# Designing a minibinder against a DUF721 domain-containing protein

The target is a DUF721 domain-containing protein from Ilumatobacteraceae.

Target sequence: MTSQDRDPVSISESVNSVVNALFGPGGASVGGVFGQWEEVVGDQVAAHVRPIRLDGTHLVVEVDDPAWATQVEFLSSTIISRVSEVVGATIDRIEITVGRPT

Starting binder: MSEERKREIREKAEKALKSFNANFSVFLDMVKGLGIKGEELKELFEERVKIIDAPAEEVMAEMSEELKEEFKRKLEEIKKKHEEKVKKLLQ

Backbone model:
Amino acid sequence: MTSQDRDPVSISESVNSVVNALFGPGGASVGGVFGQWEEVVGDQVAAHVRPIRLDGTHLVVEVDDPAWATQVEFLSSTIISRVSEVVGATIDRIEITVGRPT
Amino acid sequence: MSEERKREIREKAEKALKSFNANFSVFLDMVKGLGIKGEELKELFEERVKIIDAPAEEVMAEMSEELKEEFKRKLEEIKKKHEEKVKKLLQ
Repeated sequence: MTSQDRDPVSISESVNSVVNALFGPGGASVGGVFGQWEEVVGDQVAAHVRPIRLDGTHLVVEVDDPAWATQVEFLSSTIISRVSEVVGATIDRIEITVGRPT
Repeated sequence: MSEERKREIREKAEKALKSFNANFSVFLDMVKGLGIKGEELKELFEERVKIIDAPAEEVMAEMSEELKEEFKRKLEEIKKKHEEKVKKLLQ
């Protein structure tokens, strides 16, 4: 089992750290931004754009190439609206990181 | 101008066209996934098309008129291809 050290913030190593990284603080829900991401953006987009962290109202996503980053930026207000509609979570900005392809 | 400079300008043009095409393709995948339809889809596509005007002019800045005509024709083909895909989504 890989220990949870993916979050740069100081966290204790535990199941709670993994749940928090996937569902946000205090979350153990199947829902949330992480659990409903494919419903928010669709299967094809989810393969290339992945939520990796939710810091309050700042959503951090990882993309696998610059074209996806460009379009996430272009459509960020729509993504924020879909998150509100589908998940009920409030997001006020999306931060994009370019990561390794999977 | 030298043949090497001409080649560099053509390579830049090809990279730009490939990038424009990839960005339109990703845009279409995203609007489908986000459920964007109707007037919003039409408006966003029109804005997407306008956004490439400035980068396209930058790429053409060093081109001969012959290469500009070729580049404009290829860019128009890319725009029309993706416009047709948008029209199908609107039906």

All structures and binding changes here come from a model's assessment of each variant's interface, not from measurement.

## 1. Ala22Val/Asn23Phe/Phe27Trp

Binder Ala22 grazes target Ala67. Binder Asn23 touches Ala67 and hydrogen-bonds to target Gln71, while binder Phe27 lies against target Gln71, Phe74 and Leu75. What happens when all three grow?

Prediction: The variant comes out far behind, with no reliable placement on the target. Crowding or the loss of asparagine's hydrogen bond may be responsible.

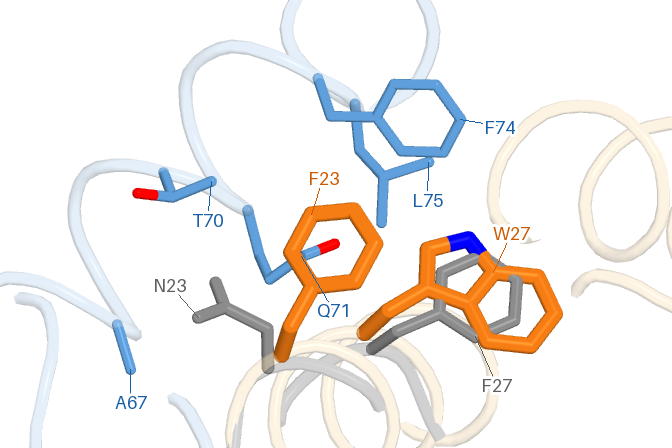
Asn23Phe and Phe27Trp overlaid on the parent's pose near target Ala67, Gln71 and Phe74, with old side chains gray, new ones orange and target residues blue. In every panel, a dashed line is a polar contact in that particular model; only those that persist from model to model count as bonds in the text.

## 2. Asn23Arg/Val26Ala/Arg48Thr

Binder Asn23 bonds to target Gln71, binder Val26 touches target Ala67, Trp68 and Gln71, and binder Arg48 meets target Phe74. How does lengthening the first and shortening the others play out?

Prediction: Affinity is expected to decrease sharply. The model finds no convincing complex, so contacts cannot say which swap matters.

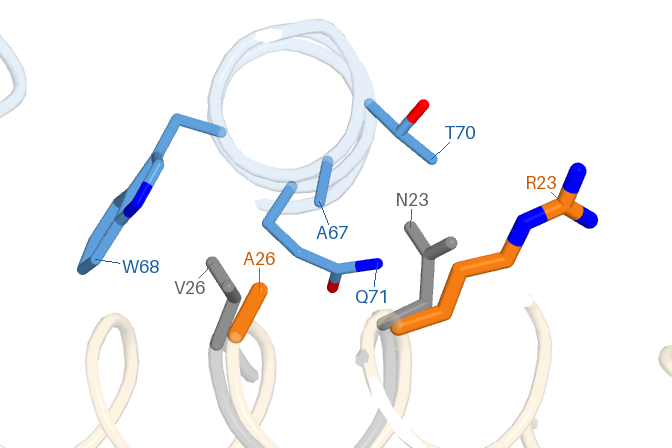
Asn23Arg and Val26Ala overlaid on the parent's pose beside target Ala67, Trp68 and Gln71.

## 3. Asn23Arg/Val26Ala/Arg48Asn

What if the same swaps are made beside target Ala67, Trp68 and Gln71, but binder Arg48, against target Phe74, becomes asparagine?

Prediction: This variant outperforms in silico and becomes the parent. Binder Arg23 touches target Ala67 and Thr70 and makes a backbone hydrogen bond with target Gln71, while binder Ala26 retains target Trp68 and Gln71. Binder Asn48 keeps the Phe74 contact and adds a hydrogen bond to Gln71.

Only position 48 distinguishes this from variant 2. Asparagine's amide probably reaches a partner that the shorter, branched threonine cannot.

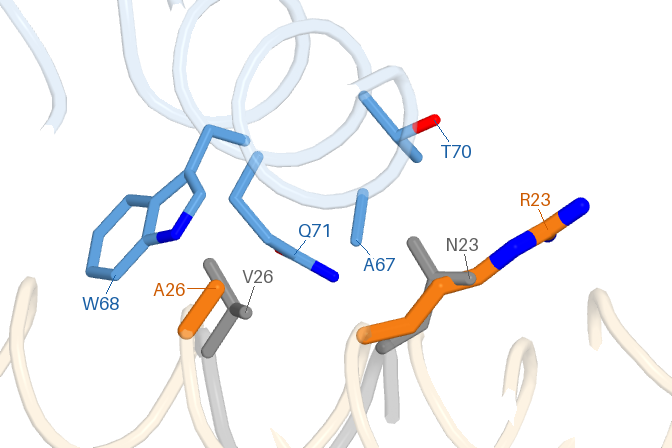
Val26Ala and Asn23Arg beside target Ala67, Trp68, Thr70 and Gln71.

## 4. Met30Ile/Leu34Phe/Asn48Ser

Binder Met30 contacts target Val45, Trp68, Gln71, Val72, Leu75 and Ile79. Binder Leu34 meets target Val41, Leu75, Thr78, Ile79 and Arg82, and binder Asn48 bonds to Gln71. What follows from reshaping all three?

Prediction: The design falls far behind in the model. The binder shifts, with Ile30, Phe34 and Ser48 now meeting target Val18, Val15 and Phe23, respectively. Together, the new shapes apparently fit the original site poorly.

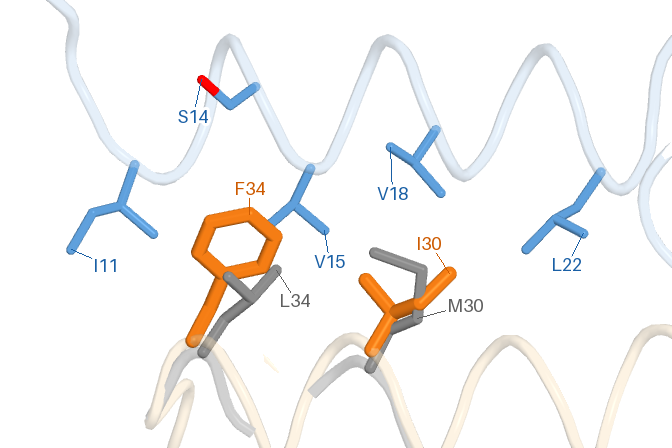
Met30Ile and Leu34Phe near target Val15 and Val18, with the parent overlaid on the variant's pose.

## 5. Ala26Arg/Phe27Leu/Leu34Met

Binder Ala26 touches target Trp68 and Gln71, binder Phe27 spans target Gln71 and Phe74, and binder Leu34 sits by target Val41 and Leu75. How do an arginine and two different hydrophobic residues compare?

Prediction: They underperform badly in silico. Binder Arg26 gains a hydrogen bond to Gln71, but Leu27 loses contact with Gln71 and Met34 with Leu75. Binder Arg23 also loses its backbone bond, and binder Asp29 leaves target Trp68. These losses seem to outweigh the new bond.

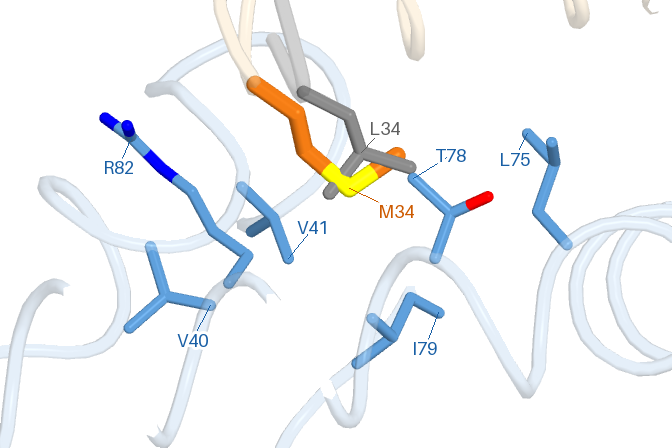
Leu34Met among target Val41, Leu75, Thr78, Ile79 and Arg82.

## 6. Gly33Ala

Binder Gly33, in the first helix, only brushes target Val40, Val41, Gly42 and Arg82. What does one methyl group do here?

Prediction: Computed affinity drops steeply. Ala33 also makes only glancing contact, while binder Asp29 loses target Gln44 and binder Leu34 loses Val41. Alanine usually favors helices, but here it may prevent a close approach to the target.

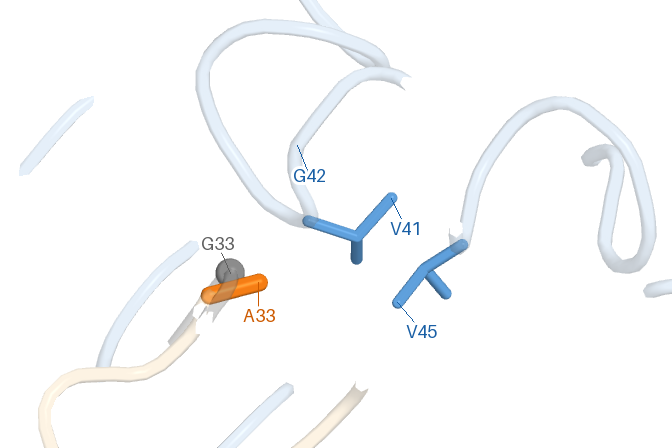
Gly33Ala opposite target Val41, Gly42 and Val45.

## 7. Phe27Tyr/Met30Phe/Glu47Ile

Binder Phe27 and Glu47 both touch target Phe74, and binder Met30 nestles between target Val45, Val72 and Leu75. What comes of adding a hydroxyl, a ring and a branched hydrophobic side chain?

Prediction: The variant trails the parent by a wide margin. All three positions keep their partners, and Tyr27 adds Leu75. However, binder Leu44 loses Leu75, and binder Arg23 loses its backbone bond to target Gln71. The added bulk may displace neighboring contacts.

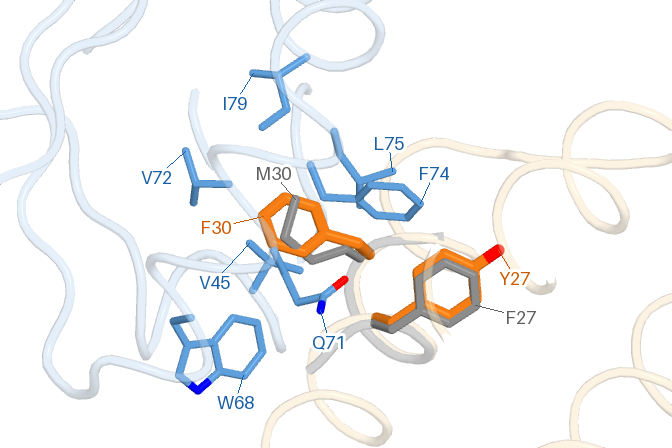
Met30Phe and Phe27Tyr against target Val45, Trp68, Gln71, Phe74 and Leu75.

## 8. Leu34Phe

Binder Leu34 lies among target Val41, Leu75, Thr78, Ile79 and Arg82. How does phenylalanine fare here on its own?

Prediction: Modelled affinity decreases greatly. Phe34 loses Val41 and Leu75, and nearby binder Ile36 loses Thr78. The flat ring probably cannot settle where leucine's branched tip fits.

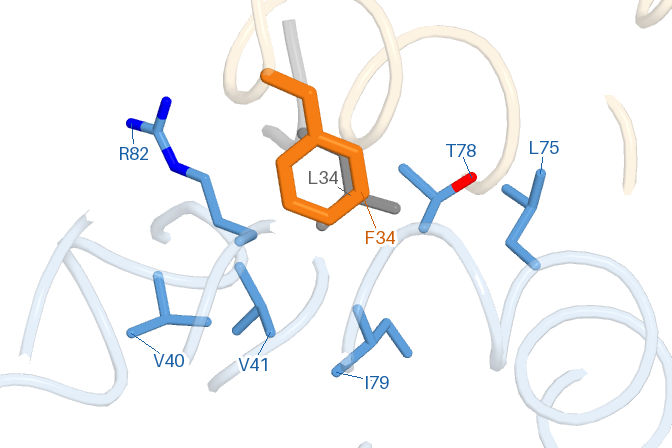
Leu34Phe among target Val41, Leu75, Thr78, Ile79 and Arg82.

## 9. Ile36Trp/Glu40Lys/Glu47Met

Binder Ile36, in a loop, rests on target Thr78, which binder Glu40 just skims. Binder Glu47 touches target Phe74. What is the effect of a large ring and the removal of two acids?

Prediction: The variant finishes far behind, without a trustworthy modelled complex. Bulk and charge change together, leaving the cause unresolved.

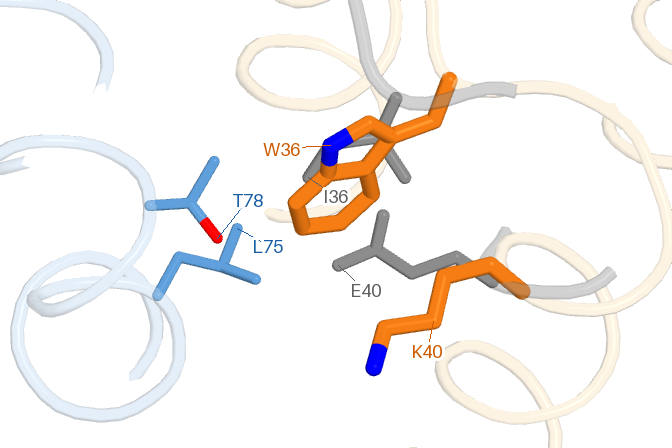
Ile36Trp and Glu40Lys overlaid on the parent's pose near target Leu75 and Thr78.

## 10. Asn48Ala

Binder Asn48, in the second helix, hydrogen-bonds to target Gln71 and touches target Phe74. What if it is trimmed to a methyl group?

Prediction: Expected affinity plunges, and the model cannot place the binder with confidence. Alanine has no side-chain hydrogen-bonding group, so this supports the importance of the link to Gln71.

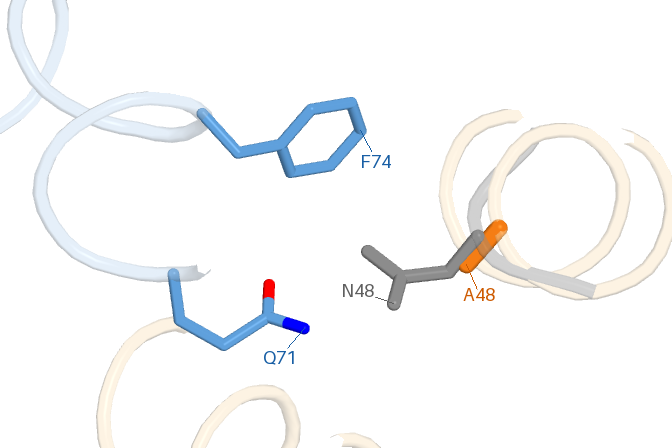
Asn48Ala overlaid on the parent's pose beside target Gln71 and Phe74.

## 11. Arg23Lys/Ala26Asp/Glu47Ala

Binder Arg23 touches target Ala67 and Thr70, binder Ala26 faces target Trp68 and Gln71, and binder Glu47 meets target Phe74. How does rearranging their charges turn out?

Prediction: The design heavily underperforms in silico, and its docking is uncertain. Burying aspartate against Trp68 could be costly, though no swap is isolated.

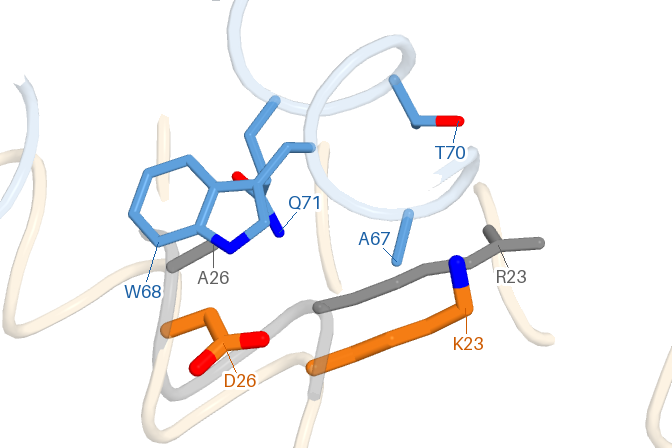
Arg23Lys and Ala26Asp near target Ala67, Trp68, Thr70 and Gln71.

## 12. Ala26Val/Asp29Asn/Met30Asn

Binder Ala26, Asp29 and Met30 all touch target Trp68. Asp29 also meets target Gln44, and Met30 reaches target Val45, Val72 and Leu75. What do a restored valine and two amides bring?

Prediction: They put the variant far behind, with no dependable binding arrangement. A likely contributor is polar Asn30, which would face largely hydrophobic surroundings.

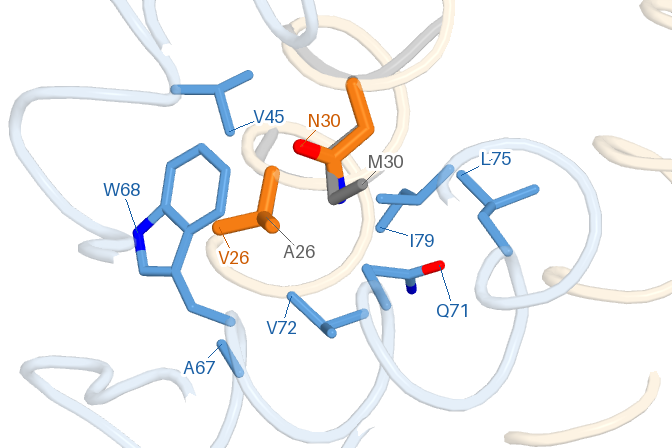
Met30Asn and Ala26Val overlaid on the parent's pose near target Val45, Trp68, Val72 and Leu75.

## 13. Phe27Asn

Binder Phe27 lies against both target Gln71 and Phe74. How does a small amide compare with the ring?

Prediction: There is a large decrease in computed affinity. Asn27 hydrogen-bonds to Gln71 but loses Phe74, and binder Arg23's backbone bond disappears. The new bond apparently cannot replace phenylalanine's fit across both residues.

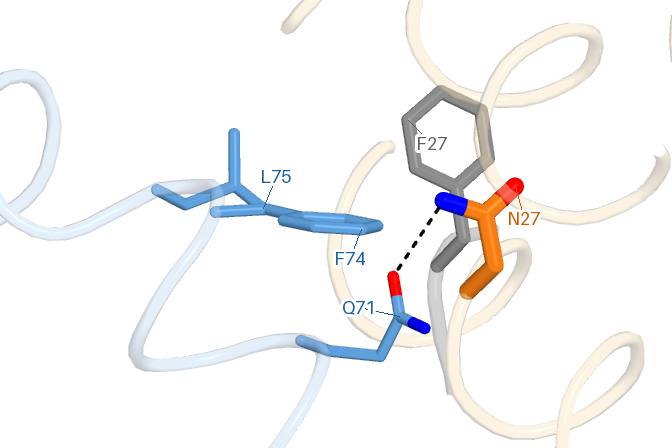
Phe27Asn beside target Gln71, Phe74 and Leu75.

## 14. Asp29Thr

Binder Asp29 sits against target Gln44 and Trp68. What changes with an uncharged, branched side chain?

Prediction: Modelled affinity increases, making this the new parent. Thr29 has the same partners, so the contacts alone do not explain the gain. Threonine may be easier than a charged carboxylate to shield from water beside tryptophan.

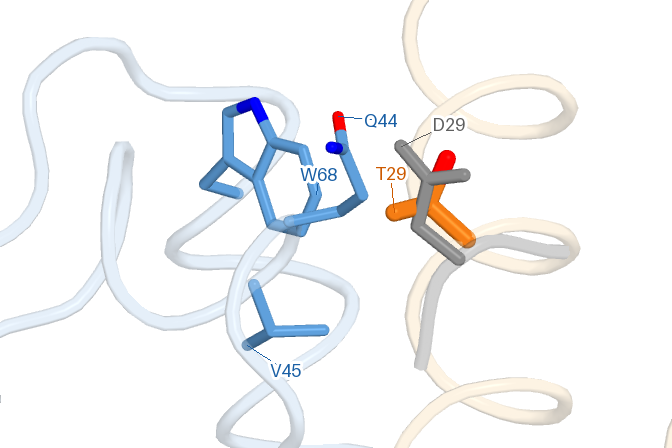
Asp29Thr near target Gln44, Val45 and Trp68.

## 15. Asn48Tyr

Binder Asn48 bonds to target Gln71 and contacts target Phe74. Tyrosine offers both a hydroxyl and a ring, so how does it do?

Prediction: It comes out well behind in the model. Tyr48 keeps a hydrogen bond to Gln71 and touches Phe74, while binder Met30 loses target Trp68. The contacts do not clearly explain so large a drop, but size seems to matter alongside hydrogen bonding.

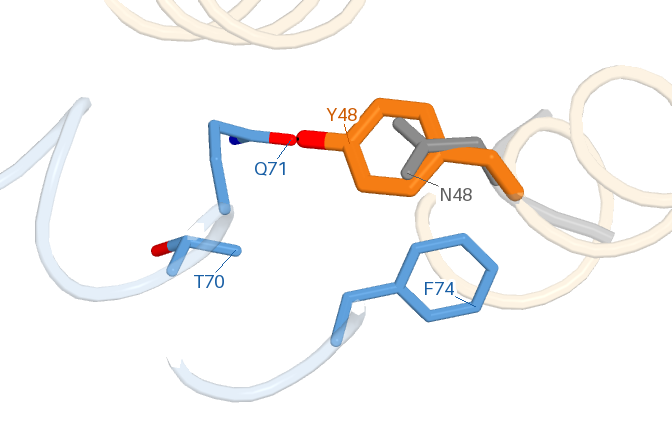
Asn48Tyr beside target Thr70, Gln71 and Phe74.

## 16. Met1Ser/Met30Leu/Ile51Gln

Binder Met1 has no lasting target contact, binder Met30 fills the space between target Val45, Trp68, Leu75 and Ile79, and binder Ile51 touches target Phe74. What results from a central leucine and two polar replacements?

Prediction: The variant comes out ahead in the model and is carried forward. Ser1 remains uninvolved, and Gln51 keeps Phe74. Leu30 contacts target Val45, Gln71, Val72 and Leu75, giving up Trp68 and Ile79. Leucine may fit more snugly with less flexibility to lose, but the gain cannot be assigned to one swap.

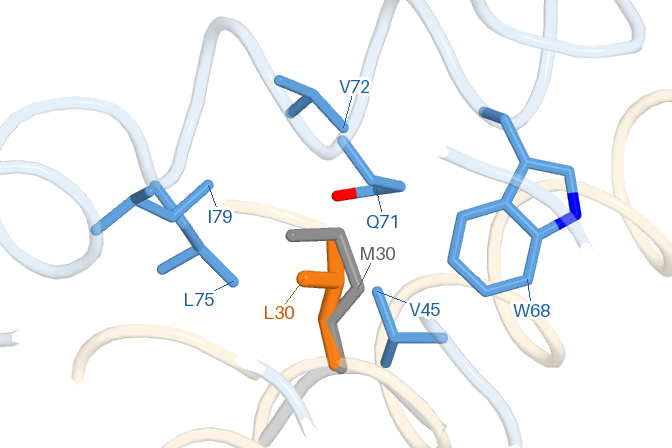
Met30Leu among target Val45, Trp68, Gln71, Val72, Leu75 and Ile79.

## 17. Phe27His/Ile36Trp/Glu47Met

Binder Phe27 touches target Gln71 and Phe74, binder Ile36 covers target Leu75 and Thr78, and binder Glu47 meets Phe74. How do a polar ring and two hydrophobic replacements perform?

Prediction: They fall far short of the parent in silico. His27 bonds to Gln71 and adds Leu75, Met47 keeps Phe74, and binder Leu30 regains target Ile79. However, binder Trp36 and Leu34 lose Leu75, and binder Arg23 loses its backbone bond. Again, new contacts seem not to compensate for disrupted ones.

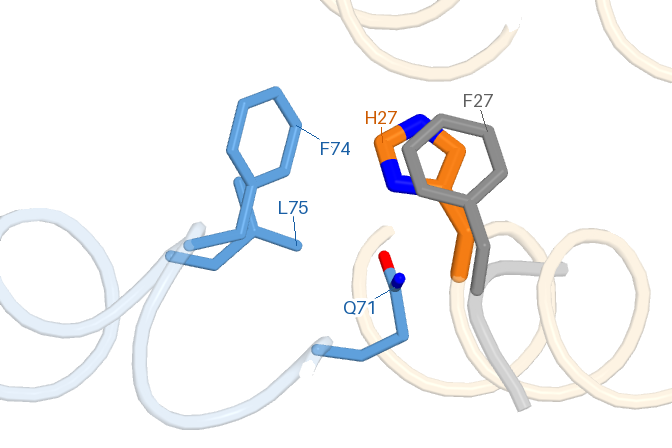
Phe27His beside target Gln71, Phe74 and Leu75.

## What this target wants from a binder

The best design is variant 16, which carries Met1Ser/Asn23Arg/Val26Ala/Asp29Thr/Met30Leu/Arg48Asn/Ile51Gln. It comes out far ahead of the start in the prediction, with a confidently modelled interface.

Final binder: SSEERKREIREKAEKALKSFNARFSAFLTLVKGLGIKGEELKELFEENVKQIDAPAEEVMAEMSEELKEEFKRKLEEIKKKHEEKVKKLLQ

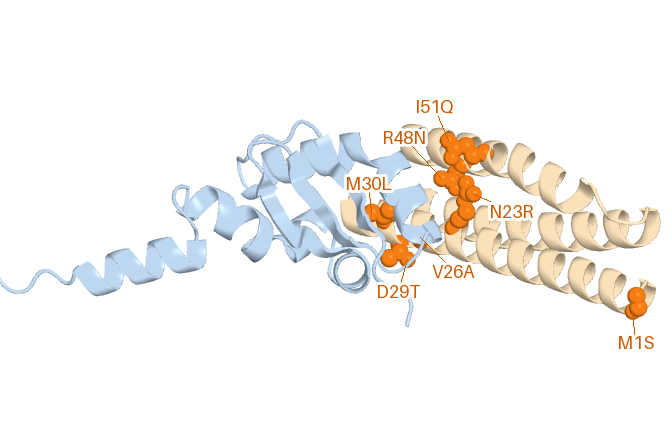
The final complex, with the target pale blue, the binder pale orange and side chains that differ from the start as orange spheres.

The predictions favor a hydrophobic center of moderate bulk. Binder Leu30 and Leu34 cover the patch formed by target Val41, Val45, Val72, Leu75 and Ile79, supported by binder Ile36 and Leu44 at Leu75. Glycine is preferred to alanine at binder position 33. Beside target Trp68, the model favors uncharged Thr29 and accommodates small Ala26.

Around target Gln71, the favored arrangement combines a hydrogen bond from the compact amide of binder Asn48 with binder Arg23's backbone bond. Binder Phe27 bridges Gln71 and target Phe74, while polar binder Glu47 and Gln51 flank Phe74. Every variant that replaces Phe27 underperforms, and Arg23's bond is missing wherever such a variant can be placed.

The predictions argue against a ring at binder position 34, against alanine, threonine or tyrosine at 48 and, less directly, against tryptophan at 36 or a ring or polar residue at 30. Above all, they disfavor gaining a hydrogen bond at the expense of the surrounding fit.